# Minibinder mutants against beta-lactamase-like protein 2

The target is beta-lactamase-like protein 2 from Arthropoda.

Target sequence: MSAKIPSVSQLSSRIIRVLGMNPGPMTLQGTNSYILGTGKRRLLLDTGEPDHLEYVNNLKQVLSKESISLEHIVLSHWHRDHVGGLQDIYKHINPDDATIWKHKGTDPESQSTDFMPENKTLQTLSDGQVLTVEGATLRCVYYGVIFIVIINSTLK

Starting binder sequence: MVKLLLETPNVLIFEGPNGDPWIVANVGEYKDEVKEIFLDVLEGFPEEEIEKEIERRIKKLLRSR

Structure prediction before any mutation:
């Protein structure tokens, strides 16, 4: 019996992958979210597409089982990542203490905030900006395409 | 030992020389070039120079395209 790709995977001591549960040509085996860090407050990279309650439930279970919460939510895709996964997360998990970040980009569509939950503020992630949680550092590098470089240390 | 841990259309994850993972997202059409840059730099550069050299090569790649 071969296992399908697990919906939640520990890829390393610092990375938990949560499968987006939306397989397709552009997403292959589902759009992934990544929980980064080793401490109580983690960084969530990307939120998948809207209307995938199984994804949101899996994310909720990981946060509960590991006794962790979100310090930062970072959106790496601009115009094509207003899929509503963020709104579903707030509806079902409501991580009130998290700060939501996105690079503004250069395309007109990248300026939209239609994907935001009501009454939440989107912070602009600037070029070269660093976000840190215990066990993970995210640095934004943008030159027309967003590249997010995570520098992790096993000594932390 | 540097190696590729995960490759998707938009995300690459590497294990760096000290076992720490590195993630680069939103690679898009540049995936193969970015993969080569990370593998080369993570293996061939001192830890304190890795980030700067990766930035330098990505900037060069994006300007040439």
């Amino acid at each position: 019996m071969s296992a399908k790709i697990p919906s939640v995977s520990q890829l390393s001591s610092r990375i938990i992958r949560v499968l987006g549960m939306n397989p397709g040509p552009m997403t292959l085996q589902g759009t992934n979210s990544y929980i980064l860090g080793t401490g109580k407050r983690r960084l969530l990279l990307d939120t998948g597409e809207p209307d995938h309650l199984e994804y949101v439930n899996n994310l909720k279970q990981v946060l509960s089982k590991e006794s962790i919460s979100l310090e930062h939510i970072v959106l790496s895709h601009w115009h094509r990542d207003h899929v509503g996964g963020l709104q579903d997360i707030y509806k079902h998990i409501n991580p009130d203490d998290a700060t939501i970040w996105k690079h503004k980009g250069t395309d007109p569509e990248s300026q939209s905030t239609d994907f935001m939950p009501e009454n939440k503020t989107l912070q602009t992630l600037s070029d070269g900006q660093v976000l840190t949680v215990e066990g993970a550092t995210l640095r934004c590098v943008y030159y027309g395409v967003i590249f997010i470089v995570i520098i992790n240390s096993t000594l932390k | 030992m540097v190696k590729l841990l995960l490759e998707t259309p938009n995300v690459l994850i590497f294990e760096g020389p000290n076992g720490d993972p590195w993630i680069v997202a939103n690679v898009g059409e540049y995936k193969d070039e970015v993969k080569e840059i990370f593998l080369d730099v993570l293996e061939g550069f001192p830890e304190e120079e890795i980030e700067k050299e990766i930035e330098r090569r990505i900037k060069k790649l994006l300007r040439s395209r």

All structures and binding effects described here are computed, not measured.

## Binder strand 1 and helix 2

The first mutant is L6F/E51K. Binder L6, in strand 1, rests against target Y34, and E51, in helix 2, forms a salt bridge with target R139. With L6F/E51K, the binder is expected to bind less tightly. F6 contacts target L11 and R17 instead of Y34, while K51 places a positive charge beside R139. Repulsion is a plausible cause, but the two mutations are not separated. The starting design remains the parent.

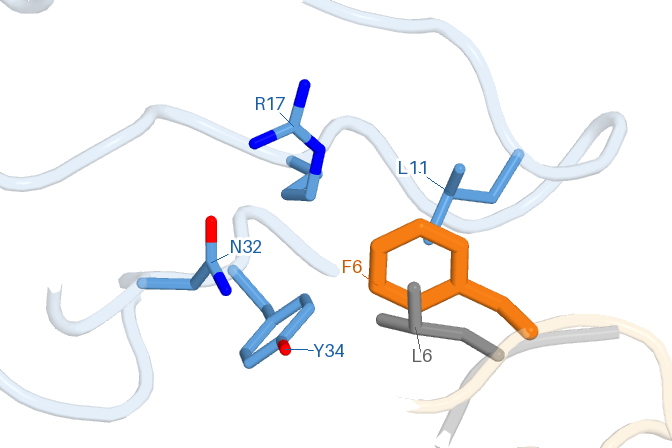
L6F near target L11, R17, N32 and Y34, with the old side chain gray, the new one orange and target residues blue. Only one of the repeated predictions is pictured each time, with dashes for its possible hydrogen bonds; only those that persist from model to model count as bonds in the text.

L62I changes a helix 2 residue that lies against target Y143. Neither the parent nor the mutant is predicted to be the better binder. I62 keeps that contact and adds target I146, but the rearranged hydrophobic packing brings no evident benefit, and the mutation is not kept.

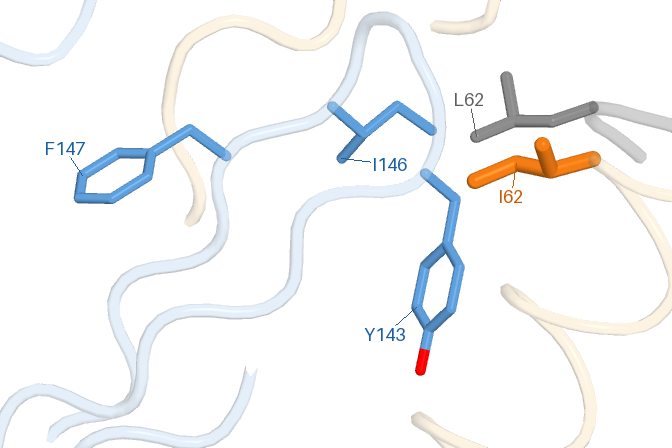
L62I with target Y143, I146 and F147.

E55Q/L62K alters residues that touch target V141 and Y143, respectively. On this prediction, the pair would leave binding about the same. Q55 still meets V141, whereas K62 makes no lasting contact. Neither the charge at 55 nor the packing at 62 appears essential, and the parent stands.

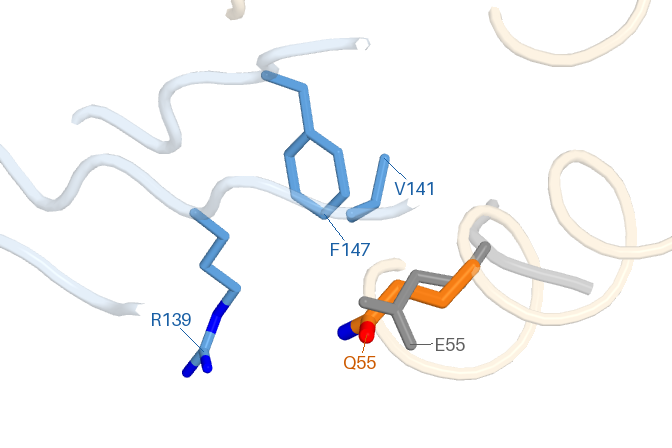
E55Q with target R139, V141 and F147.

L6D puts a carboxylate in place of the leucine that contacts target Y34. Here, predicted binding improves. D6 lies against target L11 and R17, forms a salt bridge with R17, and hydrogen-bonds to N32 and Y34. A short acidic side chain probably satisfies this polar cluster in a way that leucine and phenylalanine cannot. L6D becomes the parent.

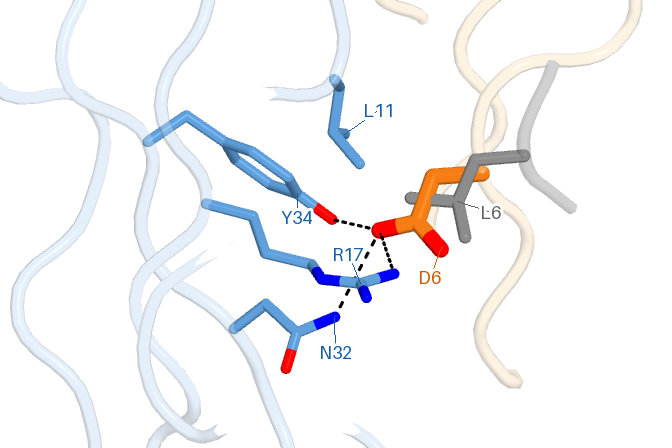
L6D with target L11, R17, N32 and Y34.

## The central strand and surrounding contacts

In D20E/I58V, the original D20 of strand 3 forms a salt bridge with target R14, touches I151, and hydrogen-bonds to N152 and the S153 backbone. Binder I58 contacts target Y143. Per the model, the pair probably does not alter affinity. E20 retains only contact with N152, and V58 still reaches Y143. The polar bonds of D20 seem dispensable, but the mutant offers no advantage and is set aside.

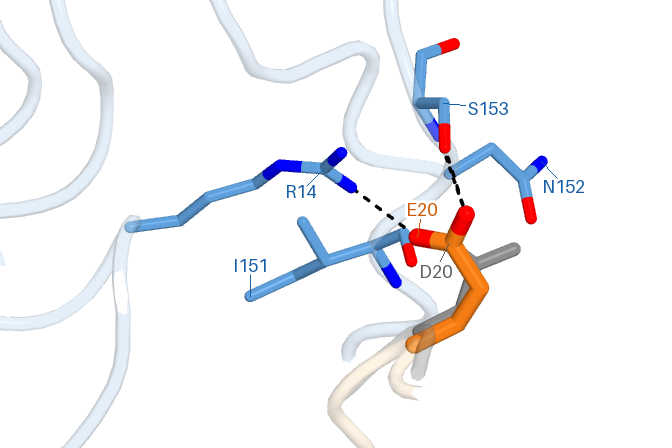
D20E with target R14, I151, N152 and S153.

F38H replaces a helix 1 phenylalanine that sits against target I148. This mutant is expected to bind less tightly than the parent. H38 only grazes I148, and binder D20 loses its contact with target I151 and its hydrogen bond to N152. The smaller, more polar ring is probably a poorer cover for isoleucine, so F38 stays.

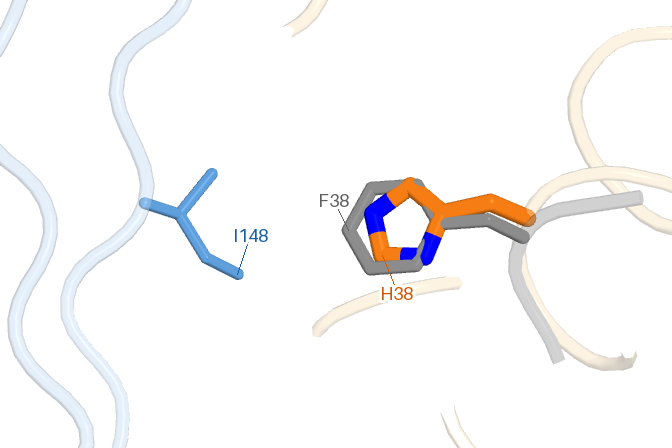
F38H with target I148.

T8N changes a strand 1 threonine that lightly brushes target G30, N32 and Y34. Of the two designs, the parent is the better predicted binder and is retained. N8 gains a hydrogen bond to Y34, while binder D20 loses its bond to target N152. These contacts do not clearly explain the decline, but an added hydrogen bond evidently guarantees no gain.

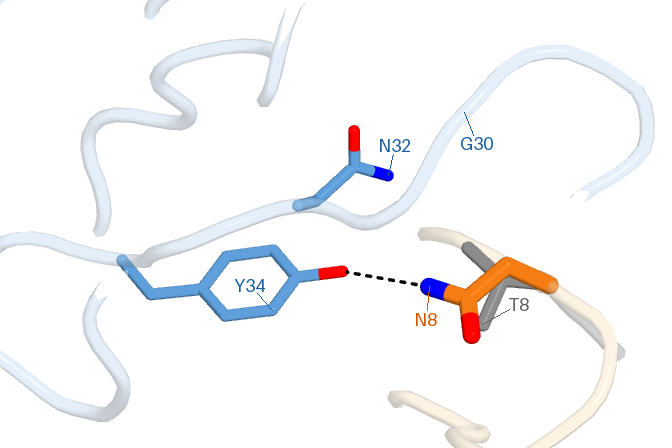
T8N with target G30, N32 and Y34.

D20N/P21E changes adjacent residues in strand 3. Binder D20 has its salt bridge to target R14 and its contacts along I151 to S153, while P21 touches target I15 and I151 and pairs with the I151 backbone. On this prediction, the mutations would make binding stronger. N20 keeps the hydrogen bond to N152. E21 preserves the proline's contacts, takes over the R14 salt bridge and hydrogen-bonds to target S12. The acid may be better placed at 21, although neither mutation is tested alone. Both join L6D in the parent.

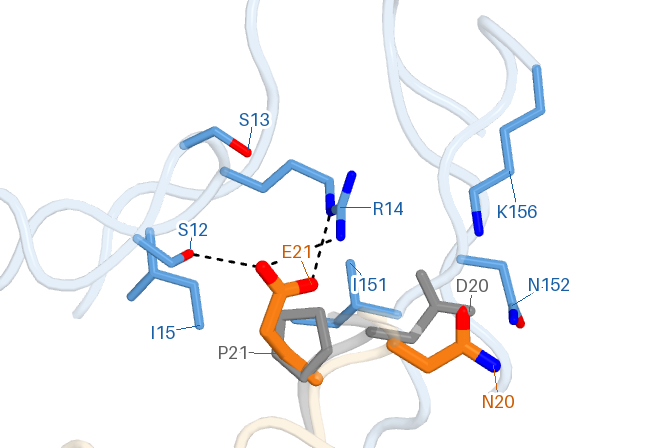
D20N/P21E with target residues including S12, R14, I15, I151 and N152.

## Hydrophobic and charged sites along the sheet

I13M/I23K alters two isoleucines. Binder I13, in strand 2, contacts target Y34. I23, in strand 3, nestles among target I15, L36, L45 and I151 and pairs with the V149 backbone. Predicted binding deteriorates sharply. M13 touches Y34 and I15. K23 keeps the backbone pairing but leaves the hydrophobic cluster for Y34 and a salt bridge with target D46. Losing that nonpolar packing is the likeliest cause, though M13 may contribute. The mutant is discarded.

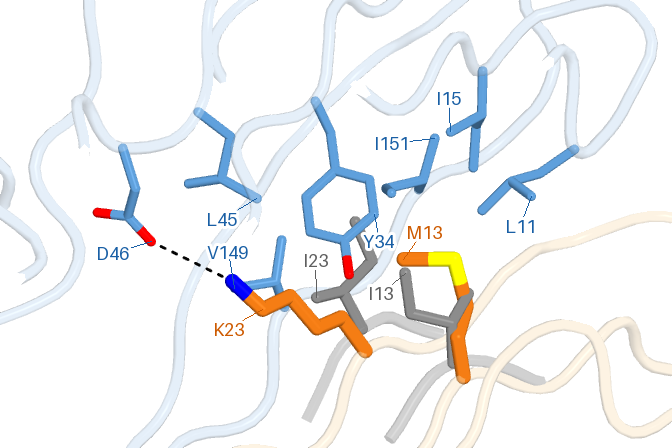
I13M/I23K with target residues including I15, Y34, L45, D46 and I151.

N18S/E51L combines a loop position that has no stable target contact with the glutamate that bridges to target R139 and touches I150. Per the model, affinity is probably unchanged. S18 also stays clear of the target, and L51 keeps the I150 contact without the salt bridge. That bridge therefore seems optional, so if K51 harms the earlier mutant, repulsion is a likelier reason than the lost bridge. The parent is unchanged.

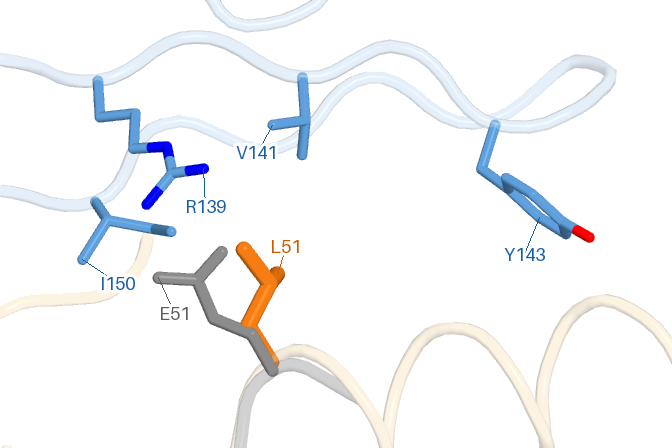
E51L with target R139, V141, Y143 and I150.

E21R reverses the charge of the residue that engages target S12 and R14 and lies against I15 and I151. With E21R, the binder is expected to bind far less tightly. R21 keeps the I15 and I151 contacts but brings a positive charge next to R14. The hydrogen bond to S12 disappears, as do those from binder G19 to R14 and from N20 to target N152. Repulsion probably unsettles this whole end of the strand, and E21 is retained.

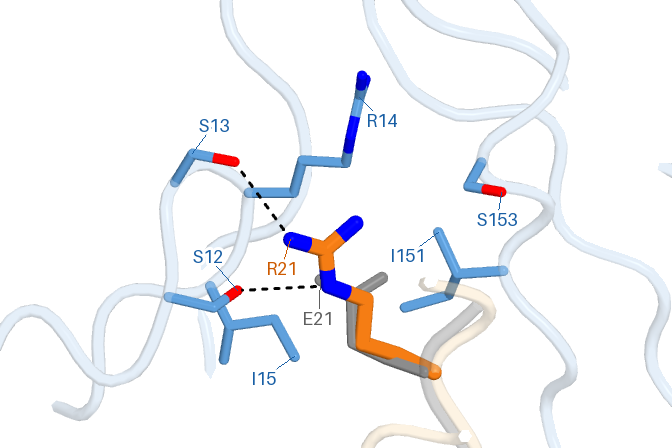
E21R with target residues including S12, R14, I15 and I151.

## Binder strands 1 and 3 and their adjoining loops

T8I revisits the threonine at the margin of target G30, N32 and Y34. Neither design emerges as the better predicted binder. I8 only skims N32 and Y34, and binder D6 loses its hydrogen bond to N32. Isoleucine shares threonine's β-branched shape, which asparagine lacks, and this may explain why it is tolerated in the strand. It is not adopted.

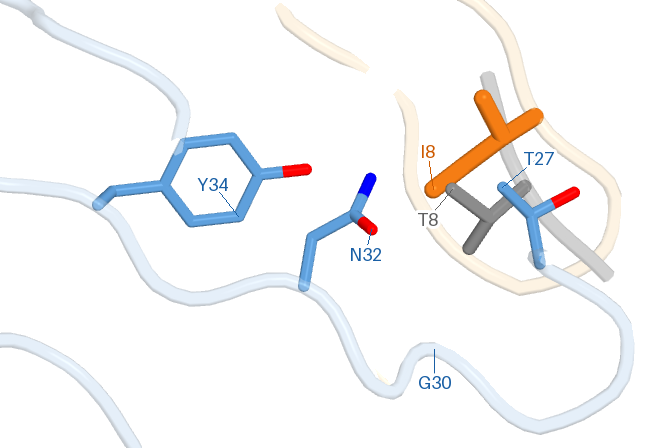
T8I with target T27, G30, N32 and Y34.

D6L/W22Y removes the aspartate bonded to target R17, N32 and Y34, along with the tryptophan that covers target I148 and I150. On this prediction, binding would be weaker. L6 touches L11, R17 and Y34 without any polar bonds, and Y22 reaches only I150. The result agrees with the earlier gain from L6D, so it cannot establish a separate cost for W22Y. Neither mutation is kept.

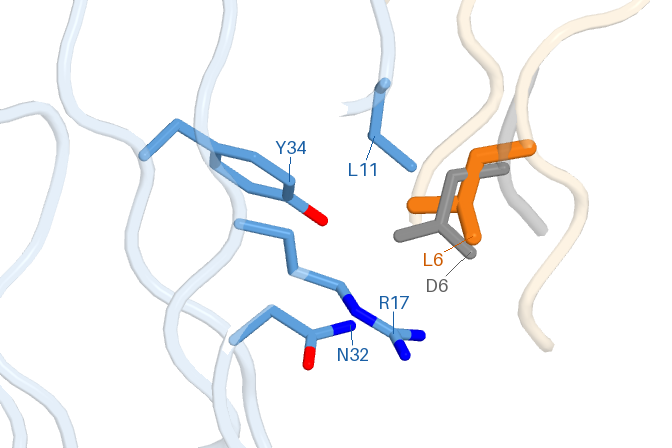
D6L with target L11, R17, N32 and Y34.

E21D/W22N shortens both the glutamate that engages target S12 and R14 and the residue lying over I148 and I150. Here, predicted binding deteriorates. D21 still hydrogen-bonds to S12 but loses the R14 salt bridge, and N22 makes only slight contact with target V149 and I150. A shorter reach, reduced hydrophobic cover, or both could be responsible. The parent stands.

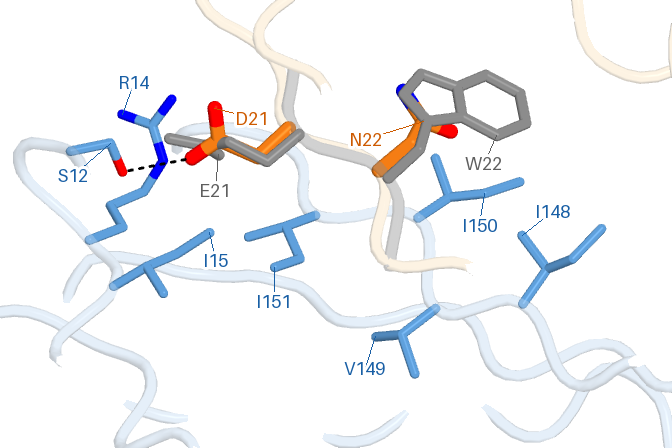
E21D/W22N with target residues including S12, R14, I148 and I150.

V24I/N26F acts at the far end of strand 3. Binder V24 lightly touches target I146, F147 and I148, while N26, in the following loop, contacts H77 and hydrogen-bonds to the V145 backbone. Per the model, the pair probably leaves affinity as it is. I24 settles against I148 and F26 against I146, while binder V27 picks up H77 and the V145 backbone. Gains and losses may cancel, and the mutant is not carried forward.

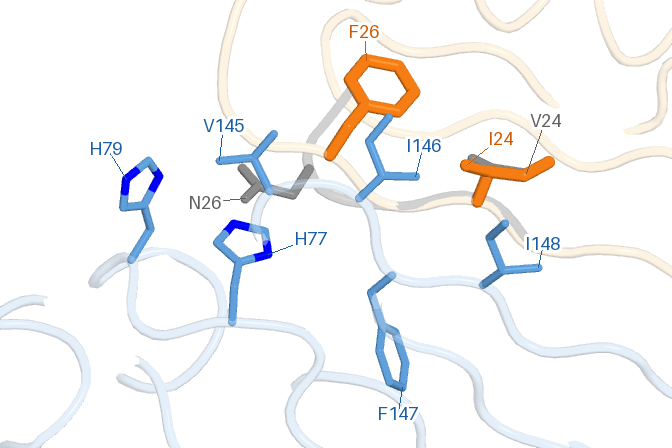
V24I/N26F with target residues including H77, V145, I146 and I148.

G19N adds a side chain to a residue whose backbone hydrogen-bonds to target R14. With G19N, the binder is expected to bind about as tightly as before. N19 makes the same bond, which presumably needs no particular side chain. The parent keeps G19.

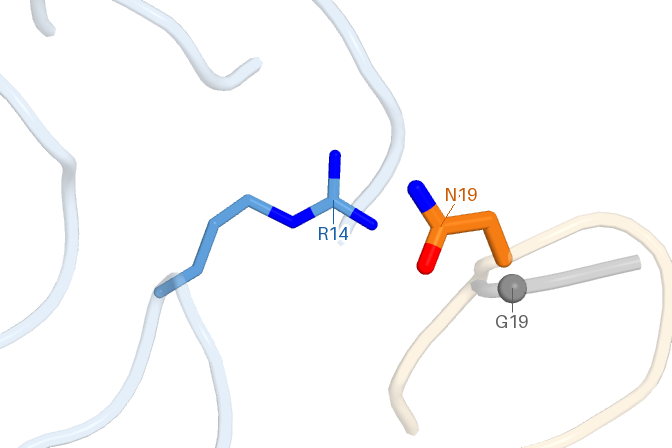
G19N with target R14.

## What the target favors

The best design is L6D/D20N/P21E. It is predicted to bind far better than the starting design, and its interface is modelled with confidence.

Final binder sequence: MVKLLDETPNVLIFEGPNGNEWIVANVGEYKDEVKEIFLDVLEGFPEEEIEKEIERRIKKLLRSR

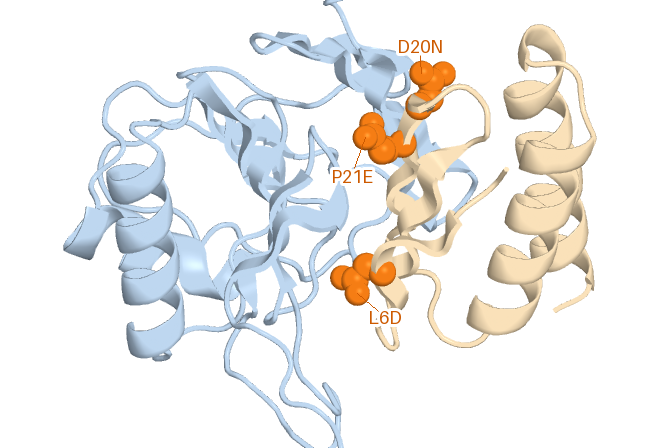
The final complex, with the target pale blue, the binder pale orange and side chains that differ from the start as orange spheres.

The predictions favor a binder whose strand 3 pairs, through the backbones of positions 21, 23 and 25, with target I151, V149 and F147. Nonpolar side chains flank this pairing: I23 sits among target I15, L36, L45 and I151, W22 covers I148 and I150, and F38 also meets I148. The evidence is most direct for F38, since positions 22 and 23 change only alongside other mutations.

The predictions also favor acids facing target R17 and R14. Aspartate suits binder position 6, where it additionally bonds to target N32 and Y34. Glutamate suits position 21, where it reaches both S12 and R14, with a neutral N20 beside it. Binder positions 18, 19, 24, 26, 55, 58 and 62 tolerate the substitutions tried, and position 51 accepts leucine.

Above all, the predictions argue against a positive charge at binder position 21. They also disfavor histidine at 38 and asparagine at 8 and, on evidence from paired mutations, lysine at 23 or 51 and a small polar residue at 22.